Q: What surface of the target does the binder cover?

A: The target is an aldehyde-activating protein from Bacillota, possibly just one domain of it. The binder, an antibody Fv, covers a patch of strands and neighboring loops that mixes aromatic and charged side chains. All structures and binding outcomes here are computed, not measured.

Q: The target sequence is: MEIYVNPNCKKIRGSHILEVSCAYCNCFIAKYQKVGESNFVKMYNDRIIEGSIDFSKYHGAIFCPNCSERIATRYITKMDKKEAYRFVPSAFHKKRIIY

The starting design is: VH: EVQLVESGGGLVQPGGSLRLSCATSGYDFNKSSMHWMRQAPGKGLEWVAGIRVITDRTSYADSVKGRFTISVDKSKNTLYLQMNSLRAEDTAVYYCARQGMDDDTGLPKGLDVWGQGTLVTVSS VL: DIQMTQSPSSLSASVGDRVTITCRASQDVEHLLNWYQQKPGKAPKLLIYYADNLESGVPSRFSGSGSGTDYTLTISSLQPEDFATYYCQQEFSTVYTFGAGTKVEIK

Predicted structure:
């Protein structure tokens, strides 16, 4: 499986790293910089470090590249107009990565 | 070359049963979802059922739920539609299709490859 | 189920005309909308996927647009081979639905 580094990613100090996978087939989806301890219900494109999908080209919903299930839907935030992905409930797993 | 070939259509009485097959070749069968559509004579397209091949997750149109069963045999790269309790309104050409994926963007491509269709006629 | 309202149901146009066909979903389908062409006696052929992406081998006179609930298929300069019925289809839900179709006739 090819891994795509996200050139749009901005490094964020004080974040922790989440590894996101498909709940249906466990395929890797994204490595993400999570800020704070609030519920993980969305991710911003510019916080995605890398993924199994090329997030520099992708402006739509996230589908698992292995099983084709919809993982998240795309939207633009109202306040700061950032590209974001809202997770379909129960469609993903997350794992905190400790370095 | 990707190919989908339907078979198993024919004439059946109301209340009868029929099993359709869709033989696939030329692509990784496990990497797609597969779908059945139908089209009554002179009418539009209707989606019937779909299956995620890897996980066996299924979905059905309300009009066929409880009567039709979609399934796959991964060892034969074959999709099936078991049709029970057939009614006159089930008369149609039935198509199988795969859902494609754009490898460059990761976007779904809709139903990018279709079979030729097989006719099911439900009549006294 | 998500209802897909397609209009017009039919139209007649001359070669070279710009043709537009609309599709309205009963809820936001988030660009998960496809367009198909079907000629008599043939299986449907994918034209446009994910609202505005052109399928390989489809002539560039075909284009898609829209977002949310409202989507449009455009043929910029109608050709004789574009005589067909066109369908929209959503894949936002695991239960797919098609529009009723638009029959395009050449004058």
């Amino acid at each position: 499986m090819e891994i795509y580094v996200n050139p749009n990613c901005k490094k964020i100090r004080g974040s922790h790293i989440l590894e996101v996978s498909c709940a249906y087939c466990n395929c890797f989806i994204a490595k993400y910089q999570k800020v704070g301890e609030s519920n993980f219900v969305k991710m911003y494109n510019d916080r995605i470090i890398e993924g199994s999908i090329d997030f520099s080209k992708y402006h739509g919903a996230i589908f698992c590249p292995n099983c084709s299930e919809r993982i998240a839907t795309r939207y633009i935030t109202k306040m700061d107009k950032k590209e974001a992905y809202r997770f379909v409930p129960s469609a993903f797993h997350k794992k905190r990565i400790i370095y | 070359e990707v190919q989908l070939v339907e078979s198993g259509g024919g004439l059946v009485q109301p209340g009868g049963s029929l099993r359709l097959s869709c033989a696939t070749s030329g692509y990784d069968f496990n990497k797609s979802s597969m779908h059945w559509m139908r089209q009554a004579p002179g009418k539009g397209l209707e989606w019937v059922a779909g299956i995620r091949v890897i996980t066996d997750r299924t979905s059905y149109a309300d009009s066929v739920k409880g009567r039709f069963t979609i399934s796959v045999d991964k060892s034969k790269n074959t999709l099936y539609l078991q049709m029970n309790s057939l009614r006159a309104e089930d008369t149609a050409v039935y198509y199988c299709a795969r859902q494609g994926m754009d490898d460059d963007t990761g976007l779904p491509k809709g139903l990018d490859v279709w079979g030729q269709g097989t006719l099911v006629t439900v009549s006294s | 189920d998500i209802q897909m309202t397609q209009s017009p149901s039919s139209l007649s146009a001359s070669v070279g005309d710009r043709v537009t066909i609309t599709c309205r979903a009963s809820q936001d389908v988030e660009h998960l909308l496809n367009w198909y062409q079907q000629k008599p006696g043939k299986a449907p052929k994918l034209l446009i996927y994910y609202a505005d992406n052109l399928e390989s081998g489809v002539p560039s006179r075909f284009s898609g647009s829209g977002s949310g609930t409202d989507y449009t298929l455009t043929i910029s300069s109608l050709q004789p081979e574009d005589f067909a019925t066109y369908y929209c289809q959503q894949e936002f839900s695991t239960v797919y639905t098609f529009g009723a179709g638009t029959k395009v006739e050449i004058k």

With heavy chain (HC) and light chain (LC) each numbered sequentially, what does HC K31R do?

A: This CDR-H1 lysine only grazes target N66. The change is predicted to weaken binding, and the variant cannot be placed reliably on the target. The charge is the same, so arginine's bulkier tip may be responsible, but the contacts do not explain the result.

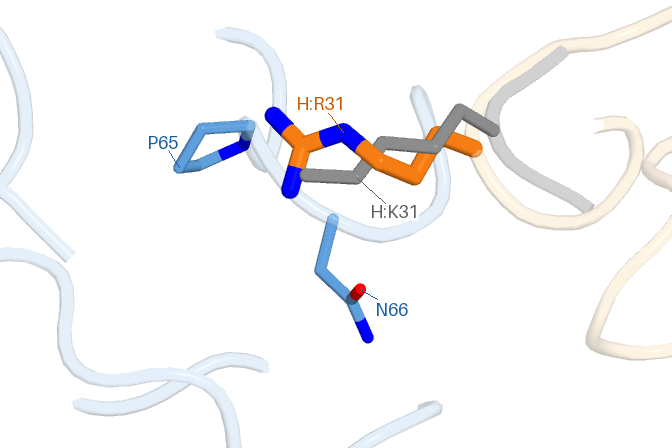
HC K31R near target P65 and N66, with the old side chain gray, the new one orange and target residues blue. Only one of the repeated predictions is pictured each time, with dashes for its possible hydrogen bonds; only those that persist from model to model count as bonds in the text.

Q: What about LC Y50H?

A: The CDR-L2 tyrosine rests on target G60 and hydrogen-bonds to the backbone of target A61. Predicted affinity is lower, and the binding mode becomes uncertain. The smaller, more polar histidine may cover this spot less well.

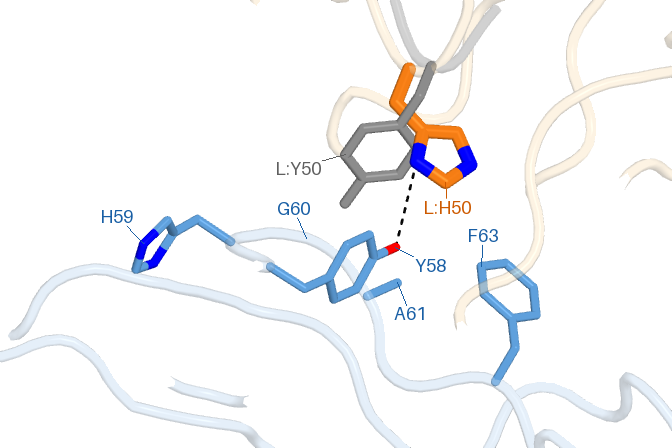
LC Y50H beside target Y58, H59, G60, A61 and F63.

Q: And HC G106K, in CDR-H3?

A: The glycine brushes target F63. The change is expected to help, and this variant becomes the running best. Lysine lies against target I53, so its hydrocarbon stem probably supplies nonpolar contact that glycine cannot.

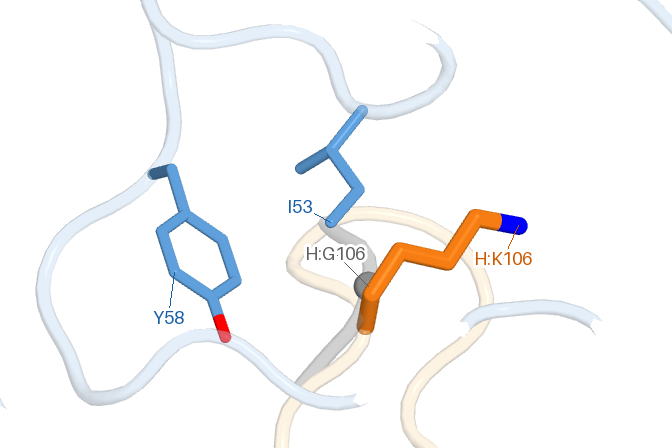
HC G106K with target I53 and Y58.

Q: How does HC I54L + HC Q99K + HC L107F + LC H31F compare?

A: Beforehand, HC I54 in CDR-H2 contacts target N66 and C67. In CDR-H3, HC Q99 skims target S68 and HC L107 meets target Y58 and G60, while LC H31 in CDR-L1 has no consistent partner. The combination is computed to be favorable, and all four changes carry forward.

HC L54 keeps the same partners, HC K99 reaches target F63, HC F107 meets target I53, F55 and Y58, and LC F31 leans on target R74. HC T105 gains a backbone hydrogen bond with target D54, and HC K31 and M101 settle against target N66 and P65. LC Y50 loses its G60 and A61 contacts, and LC F92 its packing against target R70. Broader coverage plausibly outweighs the losses, though no single change can be credited.

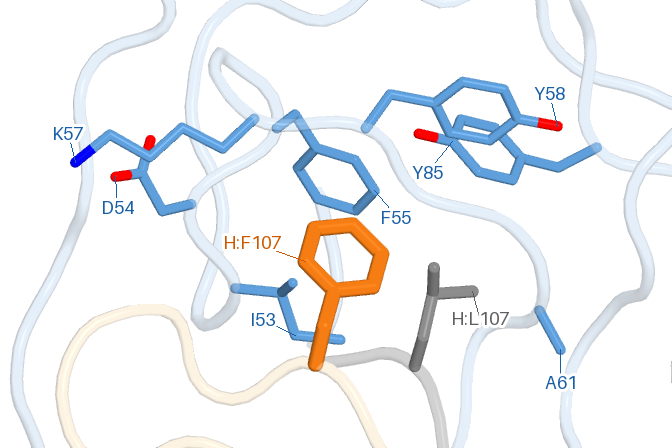
HC L107F among target I53, D54, F55, K57, Y58, A61 and Y85, with the old binder laid onto the new pose.

Q: What happens with LC L32R?

A: This CDR-L1 leucine nestles against target F63, R70 and T73. The change is expected to hurt badly, and no dependable complex emerges. It likely costs a nonpolar fit against F63 while bringing positive charge close to R70.

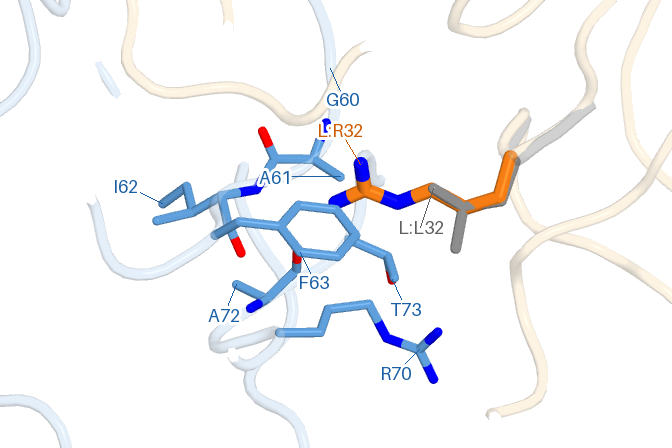
LC L32R near target G60, A61, I62, F63, R70, A72 and T73, with the variant laid onto the earlier design's pose.

Q: And LC L32H + LC N53S?

A: The leucine has those same partners, and LC N53 in CDR-L2 hydrogen-bonds to target H59. Predicted affinity is much lower. Histidine touches target A61 and F63 but not R70 or T73, and serine finds no stable contact. Also gone are the contacts of HC F107 with target I53 and LC F31 with target R74, and a salt bridge from LC D52 to R74. Either change could be loosening the interface.

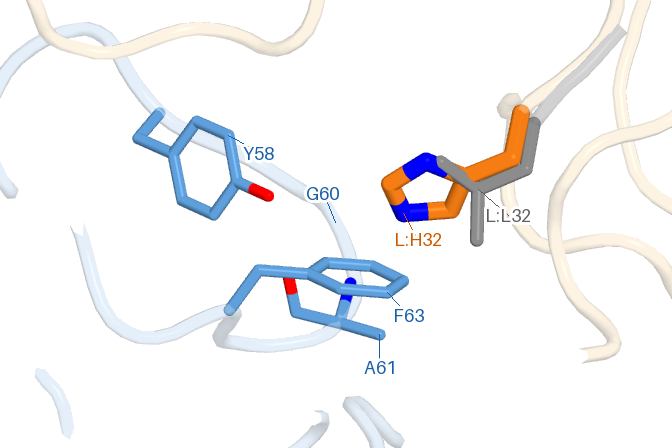
LC L32H beside target Y58, G60, A61 and F63, with the old binder laid onto the new pose.

Q: What does LC E30Y + LC Y50V do?

A: LC E30 in CDR-L1 hydrogen-bonds to target T73, and LC Y50 now lies against target F63. The pair is computed to be unfavorable. The new tyrosine touches T73 without that bond, valine contacts target G60 instead of F63, and the LC D52 salt bridge to target R74 disappears. These losses seem to outweigh a new hydrogen bond from HC R57 to target Y24 and a salt bridge from HC K106 to target E2.

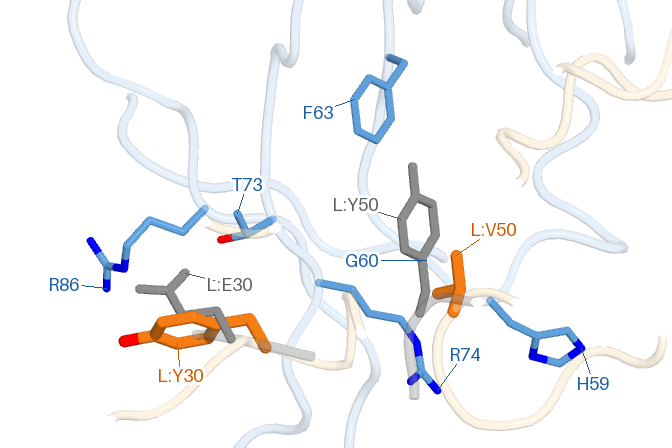
LC E30Y + LC Y50V with target H59, G60, F63, T73, R74 and R86.

Q: What about HC S33A + HC D103E?

A: HC S33 in CDR-H1 lightly touches target S68, and HC D103 in CDR-H3 is just as marginal at target Y4. The pair is predicted to strengthen binding and joins the running best. Both new residues make the same faint contacts, which leaves the gain unexplained.

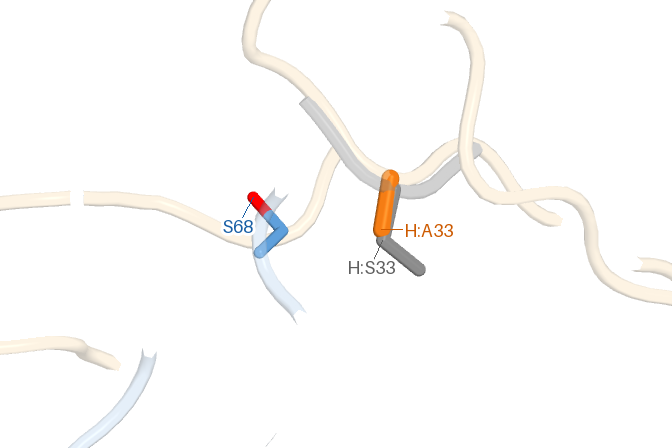
HC S33A next to target S68.

Q: How does HC F107L + HC P108A fare?

A: In this CDR-H3 stretch, the phenylalanine now contacts target I53, D54 and F55, and the proline sits on target F63. Predicted affinity is higher, so both changes stay. The restored leucine meets target I53, K57 and Y58, alanine keeps the F63 contact, and LC Y50 regains target G60. Removing proline's constraint may let the loop settle better, but the two effects cannot be separated.

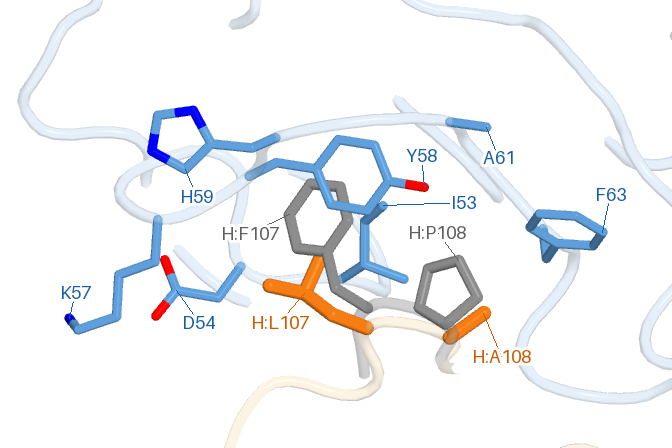
HC F107L + HC P108A with target I53, D54, K57, Y58, H59, A61 and F63.

Q: And HC T105V + LC Y50K?

A: The CDR-H3 threonine lies against target D54, their backbones hydrogen-bonded, while the tyrosine covers target G60 and F63. This variant is predicted to weaken binding sharply, and its placement is unreliable. Valine removes a hydroxyl beside an acidic residue, and lysine puts charge on a nonpolar patch. Either could be costly.

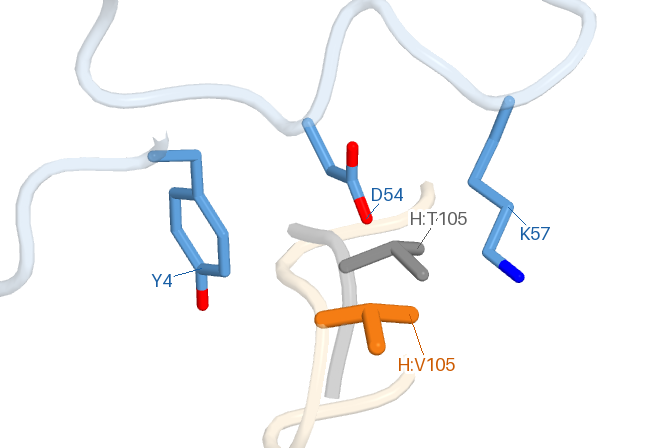
HC T105V near target Y4, D54 and K57.

Q: What does LC E91R do?

A: This CDR-L3 glutamate sits at the fringe of target F63 and R70. The change is computed to be strongly unfavorable, with no trustworthy bound arrangement. Reversing the charge near R70 may turn attraction into repulsion, which can matter even without close contact.

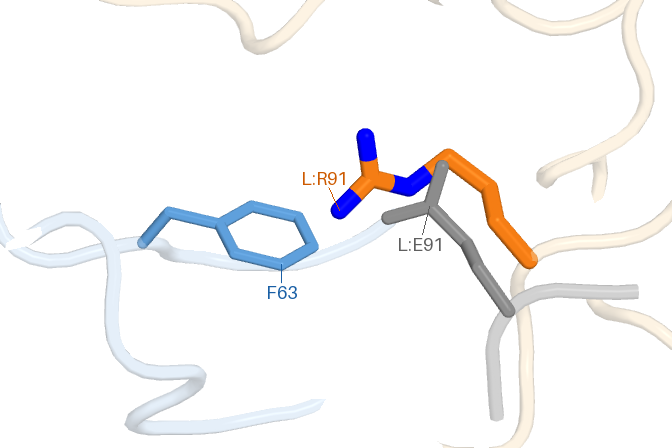
LC E91R beside target F63.

Q: What about HC A33Q + HC T55F + HC L107V + LC L32W?

A: HC A33 grazes target S68, and HC T55 in CDR-H2 skims target Y24, C67 and E69. HC L107 contacts target I53, K57 and Y58, and LC L32 contacts target A61, F63 and R70. Together the changes are expected to hurt.

Glutamine hydrogen-bonds to the S68 backbone, phenylalanine reaches target C25, and tryptophan adds a hydrogen bond to target T73, but valine keeps only Y58. HC K31 and R52 lose their hydrogen bonds to S68, and LC E30 loses its bond to T73. The larger side chains may simply displace existing partners, and added contacts with target P65 and A61 do not appear to compensate.

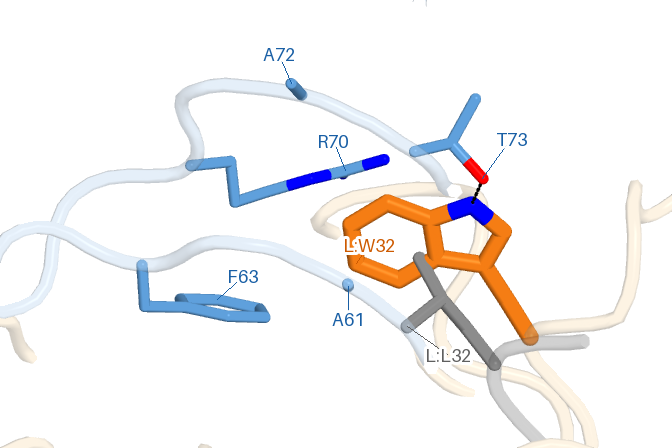
LC L32W among target A61, F63, R70, A72 and T73.

Q: And LC Y50M?

A: The tyrosine covers target G60 and F63. Predicted affinity is about the same, so the running best keeps tyrosine. Methionine reaches both partners, suggesting that a large, mostly nonpolar side chain suffices here without a ring or hydroxyl.

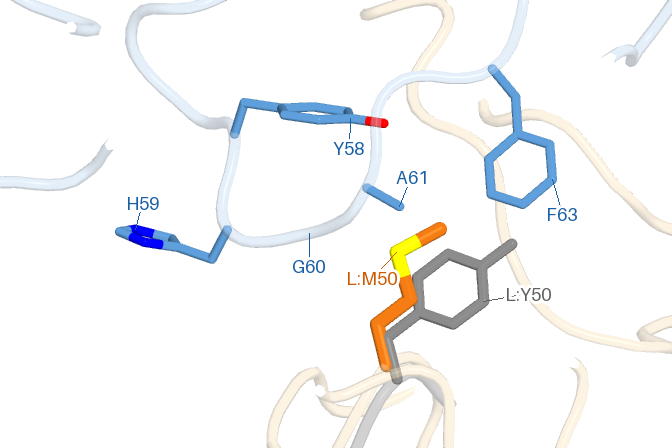
LC Y50M beside target Y58, H59, G60, A61 and F63.

Q: What happens with HC L54Y + HC T55S?

A: The leucine rests on target N66 and C67, and the threonine is only loosely in touch with target Y24, C67 and E69. The pair is computed to be roughly neutral and is not kept. Tyrosine meets target C25 and C67, and serine hydrogen-bonds to E69, but HC R52 loses its hold on target S68. Gains and losses may cancel.

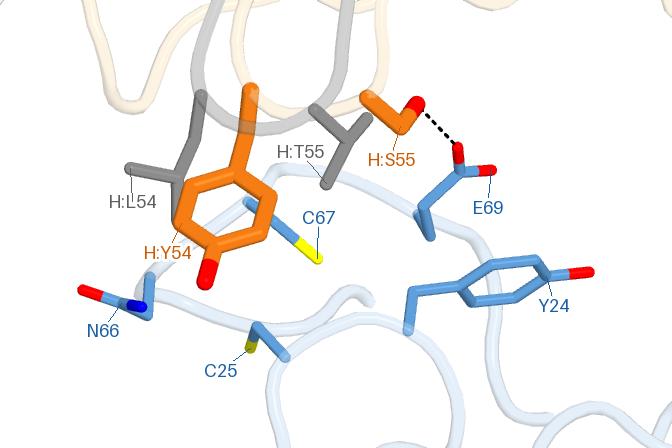
HC L54Y + HC T55S with target Y24, C25, N66, C67 and E69.

Q: And HC L54A + HC T55M?

A: Leucine again starts against target N66 and C67, with threonine near target Y24, C67 and E69. The changes are expected to make little difference, and the running best stands. Alanine retains only C67, methionine covers Y24 and C67, and HC R52 loses its hydrogen bond to the target S68 backbone. The longer residue may make up for its shortened neighbor.

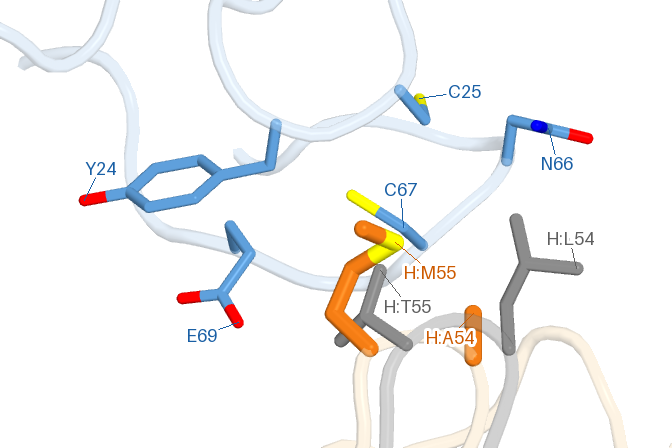
HC L54A + HC T55M with target Y24, C25, N66, C67 and E69.

Q: Which design is best overall?

A: It is the one carrying HC S33A + HC I54L + HC Q99K + HC D103E + HC G106K + HC P108A + LC H31F, with HC 107 back at leucine. Its predicted affinity is far higher than that of the starting design, and its modelled interface is confident.

Its sequence is: VH: EVQLVESGGGLVQPGGSLRLSCATSGYDFNKSAMHWMRQAPGKGLEWVAGIRVLTDRTSYADSVKGRFTISVDKSKNTLYLQMNSLRAEDTAVYYCARKGMDEDTKLAKGLDVWGQGTLVTVSS VL: DIQMTQSPSSLSASVGDRVTITCRASQDVEFLLNWYQQKPGKAPKLLIYYADNLESGVPSRFSGSGSGTDYTLTISSLQPEDFATYYCQQEFSTVYTFGAGTKVEIK

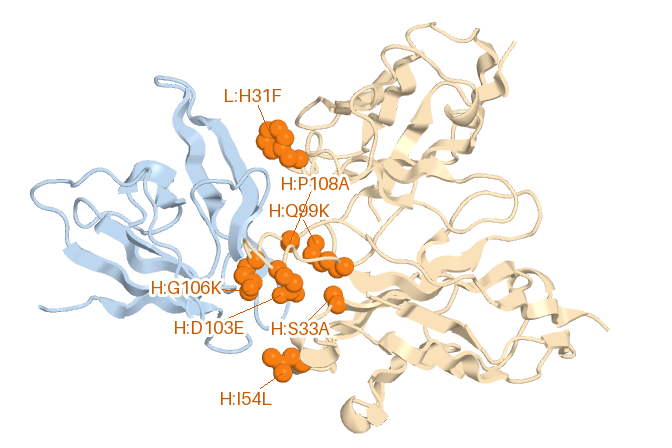
The whole final complex, with the target pale blue, the binder pale orange and side chains that differ from the start as orange spheres.

Q: What does this target want from a binder?

A: The predictions favor nonpolar cover around target F63, from leucine at LC 32, tyrosine or methionine at LC 50, HC A108 and probably the stem of HC K99. They favor lysine at HC 106, which lies against target I53 and Y4 and pairs with target E2. Beside it, HC L107 covers target I53, K57 and Y58, and HC T105 bonds to the target D54 backbone.

Around that core, the best model keeps HC R52 and R57 in salt bridges with target E69, LC E30 bonded to target T73, LC F31 against target R74, and LC E91 near target R70. HC 54 and 55 tolerate varied pairs without a predicted gain.

The predictions argue against arginine at LC 32, LC 91 or HC 31, and histidine at LC 50. Less certainly, since these come in combinations, they discourage valine or lysine at LC 50, histidine at LC 32, and bulky residues that displace existing hydrogen bonds.